# Reading the helical face of PAV1-137: a nanobody interface, mutation by mutation

The residue that stands out in this site is a methionine on a target helix, because four different side chains of the binder rest against it. The target is PAV1-137, a bromodomain-like domain-containing protein from Pyrococcus abyssi virus 1, and the binder is a nanobody (VHH). The structures are models, and how well each variant binds is likewise a computed estimate; nothing here has been measured.

Target sequence: MKAVEVANNILFSVMMFNGAQTVIQKISWLRTAIAFLKGYMETTGATKKELEQVEKLKERVDEIATAVNWDVYAQYARGDFNLLSDDEYKEIQKALLVLEDIKEQIIVEMLRVGLAQGQMGTLKISDYLDSLIKERK

Starting nanobody sequence: QVQLVETGGGLVQAGGSLRLSCATSGFTSSISLSGWYRQAPGKERELVASILNKGSTSYADSVKGRFTISRDNAKNTISLEMNSLKPDDTAVYYCNIYDLGGRFTNNWGQGTQVTVSS

In silico complex, binder last:
Amino acid sequence: MKAVEVANNILFSVMMFNGAQTVIQKISWLRTAIAFLKGYMETTGATKKELEQVEKLKERVDEIATAVNWDVYAQYARGDFNLLSDDEYKEIQKALLVLEDIKEQIIVEMLRVGLAQGQMGTLKISDYLDSLIKERK
Amino acid sequence: QVQLVETGGGLVQAGGSLRLSCATSGFTSSISLSGWYRQAPGKERELVASILNKGSTSYADSVKGRFTISRDNAKNTISLEMNSLKPDDTAVYYCNIYDLGGRFTNNWGQGTQVTVSS
Repeated sequence: MKAVEVANNILFSVMMFNGAQTVIQKISWLRTAIAFLKGYMETTGATKKELEQVEKLKERVDEIATAVNWDVYAQYARGDFNLLSDDEYKEIQKALLVLEDIKEQIIVEMLRVGLAQGQMGTLKISDYLDSLIKERK
Repeated sequence: QVQLVETGGGLVQAGGSLRLSCATSGFTSSISLSGWYRQAPGKERELVASILNKGSTSYADSVKGRFTISRDNAKNTISLEMNSLKPDDTAVYYCNIYDLGGRFTNNWGQGTQVTVSS
């Protein structure tokens, strides 16, 4: 799969994540985006050290997926919020915030490995990454 | 403060056409993903079309070949041309800009109703 096609698939998955209204759908789209990113890096000869950040992102998604209690998750997906304890509701909200952070890191890693260069315009990638660091301070 | 205002919705007969327009203001990032989503009553919100800064586009299978997304950076507008409309296209349509420039903010319009009658 060519680099431009991989970048398009990752960005499409991000847009699908942004529109998804359930934790299950959000997890599914992050796994999809990570799979495209990881597959690209592996087929272009990335070392295990170069893959570490992507593997950590996968582990974080898997941890969220494992930690979500199925009964609580099903109640949340149905909109039965009155049946959730305050602690259960808080845990789901924390999970959603972690998933947002993972999404952002997927985008950073995509840009770091040089995907989406032509689609992001003529910006020098090093300058773009520096601006992301400044904006996050 | 980013503002997105959709226009162009309305009632149309099946087979007809509409052009949705999204006027953007207050958005300063030069790197973004823009899109149109729709949500019909009782259904989940779905991505209809997306466009990256430089015009790379993507479409849901259900609208491919009938809808066209475009972006005019000089006029700060995002448009969706909808042709060969079907009753199943009936929904509220939302304009969206996702900021890739470091803030990672998701910006939504209030939506515009599209109703396709048979």

Residues are numbered sequentially along each chain, so the nanobody numbers follow no antibody scheme.

## Met15 and its surroundings

That methionine is the target's Met15. Close by in sequence are the target's Leu11, Phe12, Val14 and Met16, which make this face greasy. Polar groups border it: the target's Asn8, Gln21, Lys103, Glu104 and Gln119.

In the starting model, the binder's Leu33 (CDR1), Tyr37 and Leu47 (framework) and Ser50 (CDR2) all lie against Met15. Tyr37 also hydrogen-bonds to the Met15 backbone. The binder's Leu52 (CDR2) covers the target's Leu11 and Gln119, while its CDR3 reaches Val14, Lys103, Glu104 and Ile107. This starting design is the first template; each trial is compared with the template of the moment.

## The CDR3 contacts around Lys103 and Glu104

Trial 1 combines Tyr98→Glu and Phe104→Met, both in the binder's CDR3. Tyr98 lies on the target's Val14 and Lys103 and hydrogen-bonds to Lys103; Phe104 sits against the target's Glu104 and Ile107. The pair is predicted to diminish binding severely, so the template is unchanged. The model finds no reliable placement for the variant, so its new contacts can't be read. A likely factor is that both aromatic rings are gone, though the two mutations can't be separated.

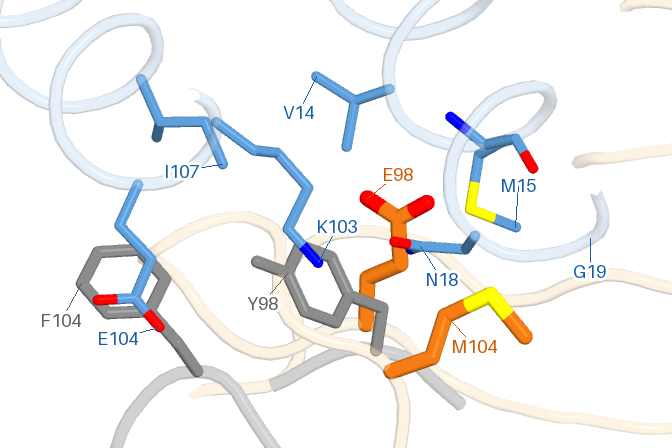
Tyr98→Glu and Phe104→Met, laid onto the earlier design's pose, with old side chains in gray, new ones in orange and target residues in blue, including Val14, Lys103, Glu104 and Ile107. Here and below, any dashes link polar atoms that lie close in one sampled model; the discussion ignores those that don't recur across predictions.

Trial 2 pairs Ser34→Thr in CDR1 with Phe104→Leu in CDR3. Ser34 only grazes the target's Met15, whereas Phe104 has the Glu104 and Ile107 contacts just described. The variant ranks far worse, and the template stays. Again no dependable pose emerges. Leucine is greasy but lacks phenylalanine's flat ring, which may matter here; the added bulk at position 34 could also contribute.

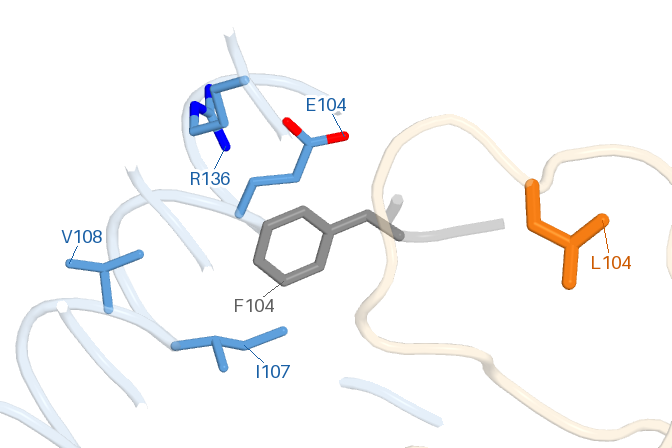
Phe104→Leu, laid onto the earlier design's pose, near the target's Glu104, Ile107, Val108 and Arg136.

Trial 3 joins Leu52→Gln in CDR2 to Phe104→Thr in CDR3. Leu52 rests on the target's Leu11 and Gln119, and Phe104 on its Glu104 and Ile107. A large predicted loss follows, and neither mutation is kept. The binding mode is too uncertain to list new contacts. Both mutations replace a greasy side chain with a polar one, a plausible handicap beside Leu11 and Ile107.

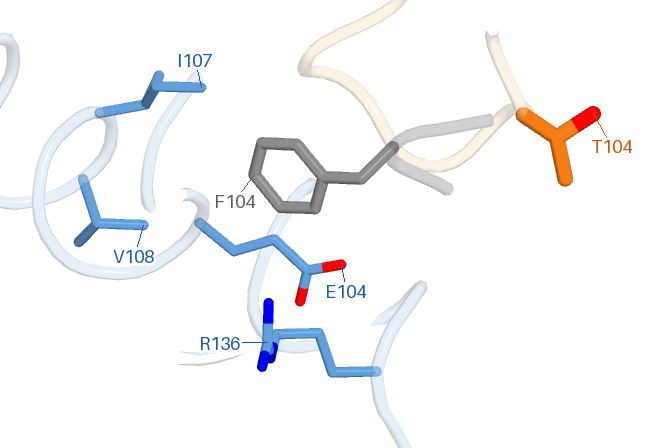
Phe104→Thr, laid onto the earlier design's pose, near the target's Glu104, Ile107, Val108 and Arg136.

## CDR1 and CDR2 over Met15, Gln119 and Asn8

Trial 4 trims two side chains, with Ser34→Gly in CDR1 and Asn53→Ala in CDR2. Both old residues have only slight contact with the target, Ser34 at Met15 and Asn53 at Gln119. Even so, the pair is expected to hurt binding badly, and the template carries on. No trustworthy pose is available, and such light contacts don't explain so large a drop.

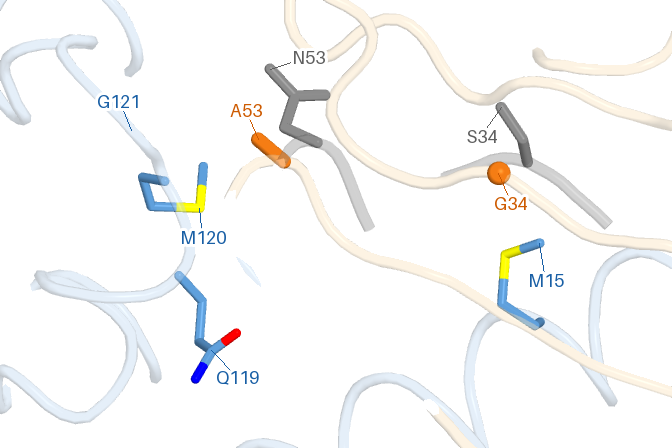
Ser34→Gly and Asn53→Ala near the target's Met15, Gln119, Met120 and Gly121.

Trial 5 tests Lys54→Asn in CDR2 with Tyr98→Met in CDR3. Lys54 lies along the target's Gln119 and Gly121; Tyr98 touches Val14 and Lys103 and hydrogen-bonds to Lys103. This variant ranks worse, a plain loss, and the template is kept.

Here the new contacts are readable. The binder's Asn54 hydrogen-bonds to the backbone of the target's Gly118 and stays on Gln119, but Met98 keeps only Val14. Elsewhere, the binder's Arg45 gives up its hydrogen bond to the Gly19 backbone and leans on Gln21 instead, and the binder's Asn106 leaves Asn18. Methionine's side chain can't replace tyrosine's hydrogen bond to Lys103, which probably costs something.

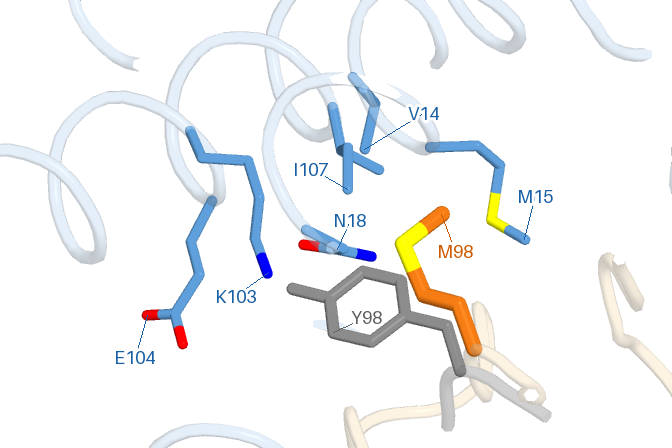
Tyr98→Met near the target's Val14, Met15, Asn18, Lys103, Glu104 and Ile107.

Trial 6 brings together Ser34→Ala in CDR1 and Phe104→Trp in CDR3. Ser34 brushes Met15, and Phe104 covers the target's Glu104 and Ile107. The outcome is a steep predicted loss, leaving the template in place. The variant's pose can't be trusted. Tryptophan is aromatic too, so loss of a ring isn't the explanation; its larger size may be a poor fit, though Ser34→Ala shares the uncertainty.

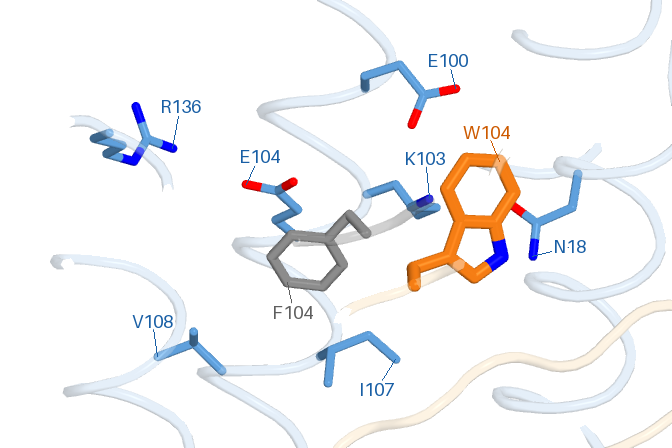
Phe104→Trp near target residues including Asn18, Lys103, Glu104, Ile107 and Val108.

Trial 7 introduces Ser30→Arg in CDR1 and Ser58→Met in CDR2. Ser30 has no steady contact with the target, and Ser58 just meets its Phe12. Together they are predicted to boost binding, a plain gain, so both mutations enter the template.

Arg30 still has no steady contact, while Met58 now covers the target's Asn8 and Phe12. The binder's Leu52 shifts from Gln119 to Asn8 and Phe12, and its Asn53 settles on Gln119. In CDR3, Tyr98 no longer lies on Lys103 and Leu100 leaves Met120. A long, greasy side chain beside Phe12 is a reasonable source of the gain, but Arg30 was never tested apart from it.

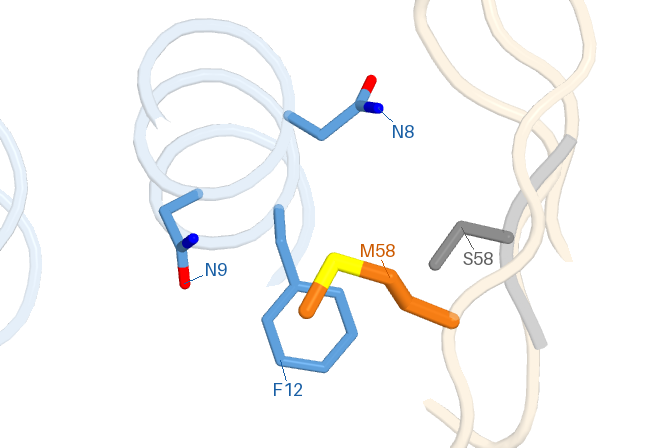
Ser58→Met near the target's Asn8, Asn9 and Phe12.

## The CDR3 tip and the Leu11 surface

Trial 8 makes Leu100→Phe and Gly102→Asn, both in CDR3. In the new template, the binder's Leu100 rests on the target's Ile107 and its backbone hydrogen-bonds to Tyr128; Gly102 lightly touches Tyr128 and Leu132. The double mutant is predicted to bind much more weakly, and the template remains. No firm pose is found. Both replacements are larger than the originals, so crowding is a possible cause.

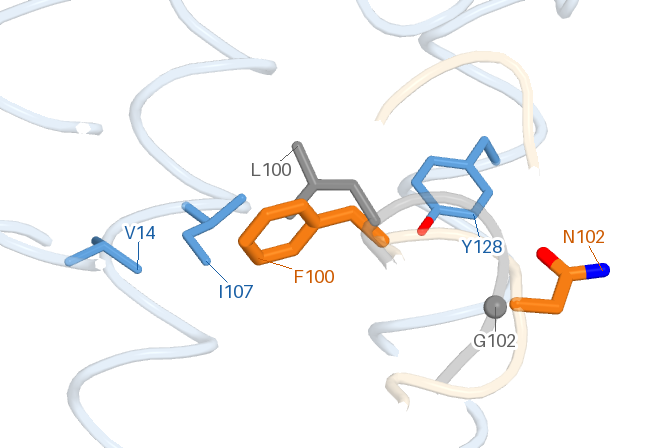
Leu100→Phe and Gly102→Asn, laid onto the earlier design's pose, near the target's Val14, Ile107 and Tyr128.

Trial 9 places two positive charges, Leu52→Arg in CDR2 and Tyr98→Lys in CDR3. Leu52 now covers the target's Asn8, Leu11 and Phe12, and Tyr98 lies on Val14 and Ile107 while hydrogen-bonding to Lys103. Binding is expected to suffer heavily, and the template doesn't change. The new contacts are unresolved. A lysine at position 98 would bring like charge towards the target's Lys103, which may be part of the problem.

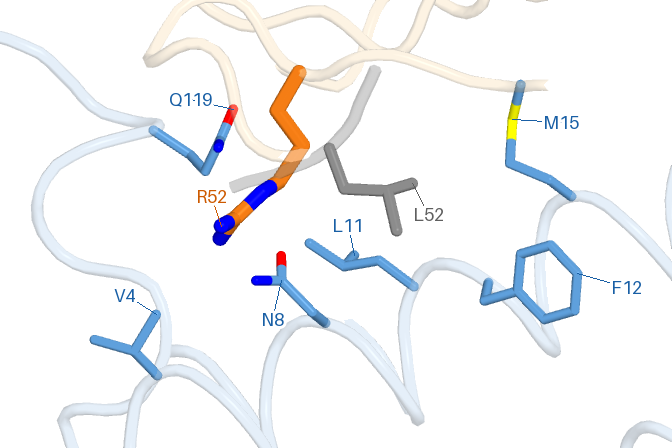
Leu52→Arg, laid onto the earlier design's pose, near target residues including Asn8, Leu11, Phe12 and Gln119.

Trial 10 changes neighbours in CDR1, Ser32→Asp and Leu33→Phe. Ser32 barely meets the target's Gln119, while Leu33 sits on Leu11 and Met15. The pair ranks far worse than the template, which is retained. Its pose is undefined. Phenylalanine is still greasy but larger than leucine, so size may count at position 33; the new negative charge at 32 is an equally open suspect.

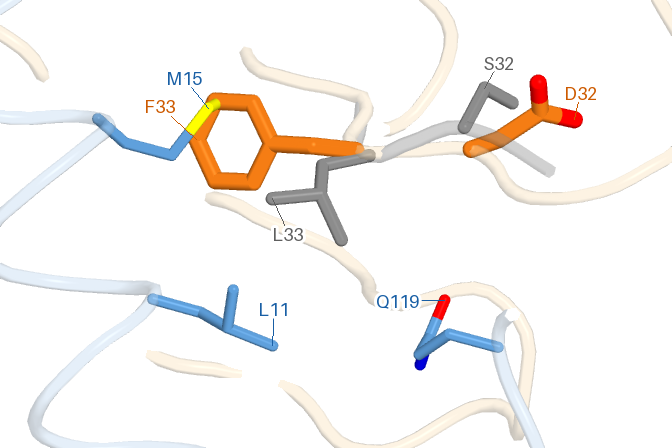
Ser32→Asp and Leu33→Phe, laid onto the earlier design's pose, near the target's Leu11, Met15 and Gln119.

Trial 11 returns to Leu52→Arg, now with Tyr98→Ser. The old contacts are those of trial 9: Leu52 on the target's Asn8, Leu11 and Phe12, and Tyr98 on Val14 and Ile107 with its hydrogen bond to Lys103. Another large predicted loss results, and the template holds. The model again gives no secure placement. Arginine's charge is a poor match for Leu11 and Phe12, a reason that would serve both trials.

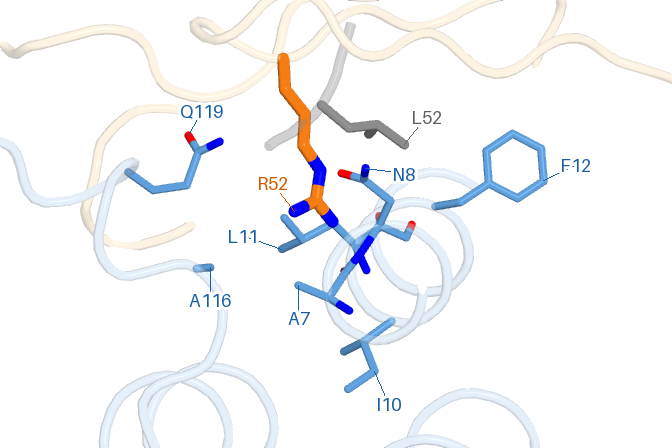
Leu52→Arg, laid onto the earlier design's pose, near target residues including Asn8, Leu11, Phe12 and Gln119.

## CDR2 beside Asn8, Phe12 and Gln119

Trial 12 makes Asn53→Ser and Met58→Leu, both in CDR2. In the template, the binder's Asn53 hydrogen-bonds to the target's Asn8 through its backbone and to Gln119 through its side chain, which also lies on Gln119. Met58 covers Asn8 and Phe12. The change is predicted to weaken binding greatly, and the template stands. No new contacts can be assigned. Both side chains become shorter, which may cost reach.

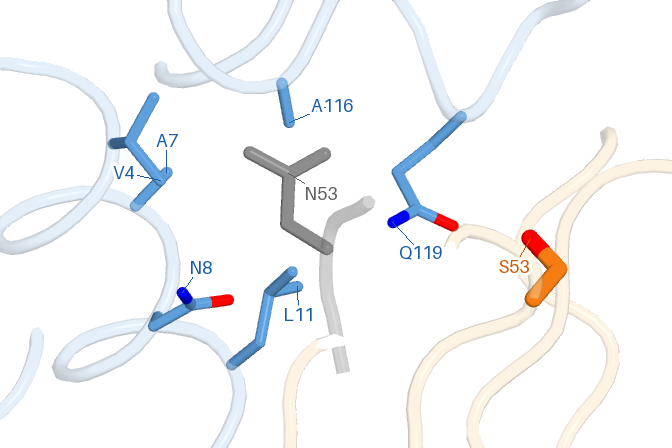
Asn53→Ser, laid onto the earlier design's pose, near target residues including Val4, Asn8, Leu11 and Gln119.

Trial 13 moves to CDR3 with Leu100→Val and Arg103→His. Leu100 sits on the target's Ile107, with its backbone bonded to Tyr128, and Arg103 has a faint contact with Glu135. The outcome is a heavy predicted loss, and neither mutation is adopted. The pose is unreliable. Valine is smaller than leucine and may cover Ile107 less well, but Arg103→His clouds the reading.

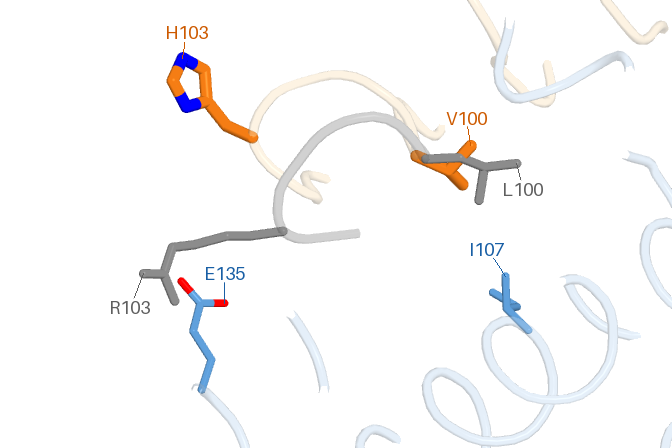
Leu100→Val and Arg103→His, laid onto the earlier design's pose, near the target's Ile107 and Glu135.

Trial 14 combines Ile31→Leu in CDR1 with Met58→Ala in CDR2. Ile31 rests on the target's Met120, and Met58 on its Asn8 and Phe12. Binding is predicted to fall sharply, and the template is untouched. How the variant would sit is unclear. Alanine removes most of the greasy side chain facing Phe12, a more drastic change than swapping isoleucine for leucine.

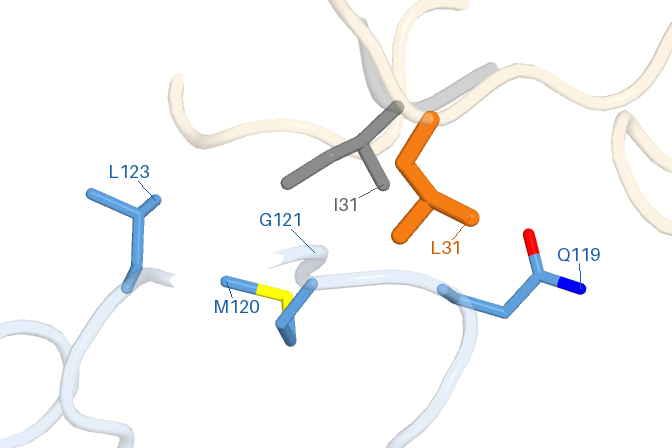
Ile31→Leu, laid onto the earlier design's pose, near the target's Gln119, Met120, Gly121 and Leu123.

Trial 15 puts Leu52→Phe next to Asn53→Gly in CDR2. Leu52 covers the target's Asn8, Leu11 and Phe12; Asn53 has its backbone bond to Asn8 and its side-chain contacts with Gln119. The variant ranks far worse, so the template continues. No dependable contacts appear. Glycine has no side chain with which to reach Gln119, and phenylalanine may be too large at 52; either could be responsible.

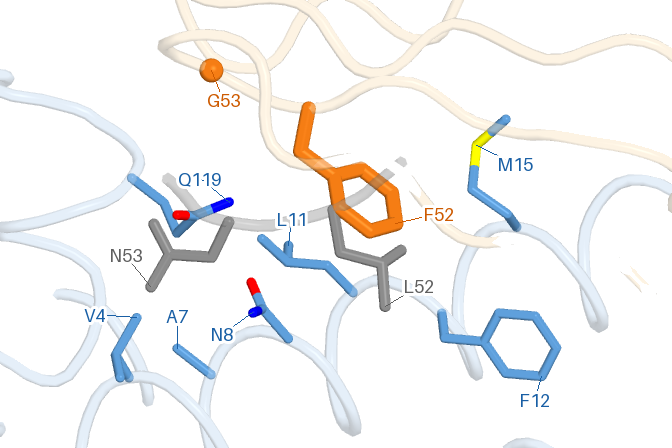
Leu52→Phe and Asn53→Gly near target residues including Asn8, Leu11, Phe12 and Gln119.

## CDR1 and its neighbours over Leu11 and Met15

Trial 16 joins Gly35→Ser in CDR1 and Leu100→Tyr in CDR3. Gly35 skims the target's Met15, and Leu100 has its Ile107 contact and backbone bond to Tyr128. A severe predicted loss leaves the template as it is. The pose remains unsettled. Tyrosine is bulkier and more polar than leucine, a possible mismatch at Ile107, while any added side chain at 35 could also interfere.

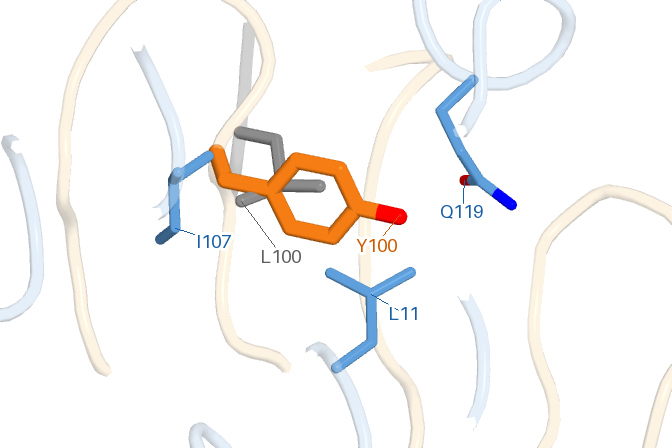
Leu100→Tyr, laid onto the earlier design's pose, near the target's Leu11, Ile107 and Gln119.

Trial 17 tests Leu33→Glu in CDR1 with Tyr59→Phe in CDR2. Leu33 lies against the target's Leu11 and Met15; Tyr59 has a marginal contact with Phe12. The pair is expected to hurt binding strongly, and the template survives. Nothing reliable can be said of the new contacts. A negative charge facing Leu11 and Met15 is the likelier burden, since Tyr59→Phe is a much milder change.

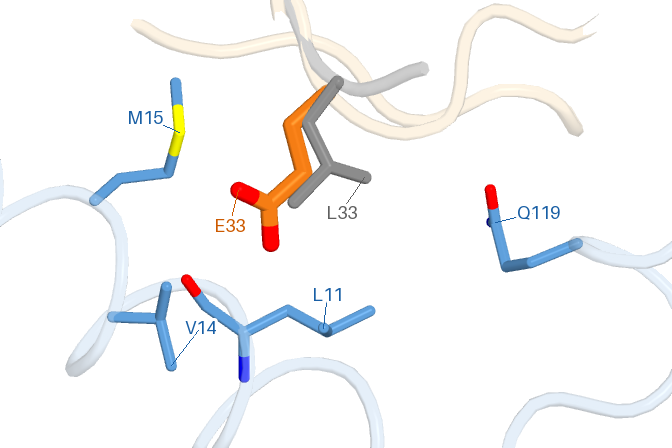
Leu33→Glu, laid onto the earlier design's pose, near the target's Leu11, Val14, Met15 and Gln119.

Trial 18 brings back Ile31→Leu, this time with Asn53→Ile in CDR2. Ile31 sits on the target's Met120; Asn53 pairs its backbone with Asn8 and its side chain with Gln119. The combination is predicted to bind more tightly, a plain gain, and both mutations join the template.

Leu31 now has only a faint contact with Gln119. Ile53 covers the target's Val4, Leu11, Ala116 and Gln119 and keeps the backbone bond to Asn8. The binder's Glu44 also gains a hydrogen bond to the Gln21 backbone and contact with Gln25, and its Ser50 returns to Met15. Greasy contact at 53 probably outweighs the lost side-chain bond to Gln119, though the two mutations were not tested separately.

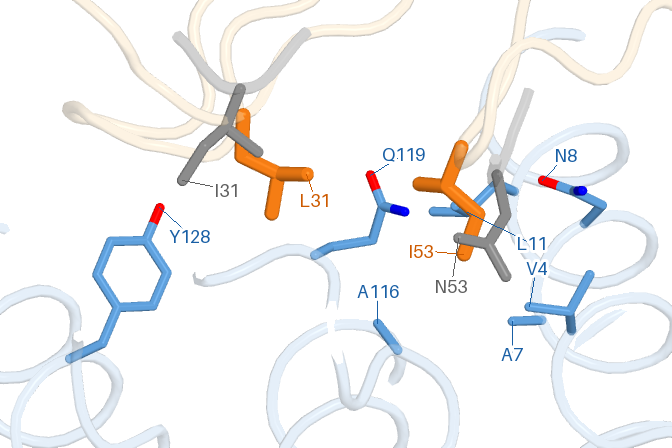
Ile31→Leu and Asn53→Ile near target residues including Val4, Asn8, Leu11, Ala116 and Gln119.

## The final interface

The last template is the overall best. It carries Ser30→Arg, Ile31→Leu, Asn53→Ile and Ser58→Met, and is predicted to bind far more tightly than the starting design. Confidence in its modelled interface is moderate.

Final nanobody sequence: QVQLVETGGGLVQAGGSLRLSCATSGFTSRLSLSGWYRQAPGKERELVASILIKGSTMYADSVKGRFTISRDNAKNTISLEMNSLKPDDTAVYYCNIYDLGGRFTNNWGQGTQVTVSS

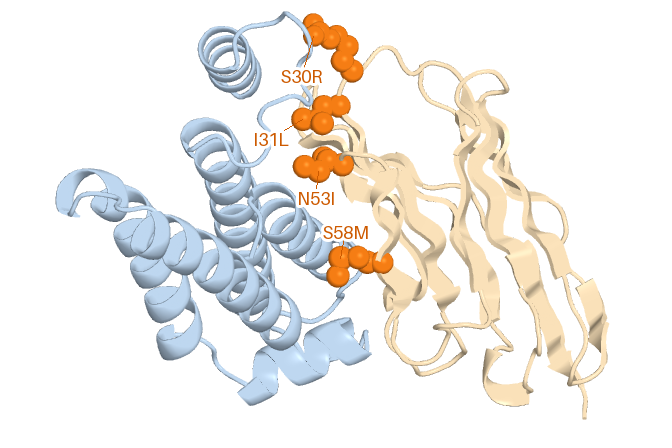
The whole final complex, with the target in pale blue, the binder in pale orange and the side chains that differ from the start as orange spheres.

## What this target wants from a binder

The predictions favor a greasy CDR2 over the target's Leu11 and Phe12. At binder position 53, isoleucine appears in a gain, while alanine, serine and glycine appear only in losses. At 58, methionine accompanies a gain, and leucine and alanine accompany losses. Leucine is the best choice seen at 52; glutamine, arginine and phenylalanine all coincide with large losses.

Leucine is also favored at 33, against Leu11 and Met15, and at 100, against Ile107. Larger side chains fare badly at both, as do glutamate at 33 and valine at 100. In CDR3, the predictions favor tyrosine at 98, where it can contact Val14 and hydrogen-bond to Lys103, and phenylalanine at 104, beside Glu104 and Ile107. No substitute tried at either position ranks better.

The framework contributes too: Tyr37 and Leu47 meet Met15, while Glu44 and Arg45 bond to the backbone around Gly19 and Gln21. These four were never mutated, so keeping them is a cautious choice, not a tested one.

What to avoid is charge against the Leu11, Phe12 and Met15 surface, and trimming the side chains that cover it. Ser34 also seems best left alone, though its slight contact doesn't say why, and each of its mutations came with another. That caution applies throughout: every trial changed two residues, so these preferences are strongest where several variants agree and weakest where a position was tried once. The roles of Arg30 and Leu31 remain open.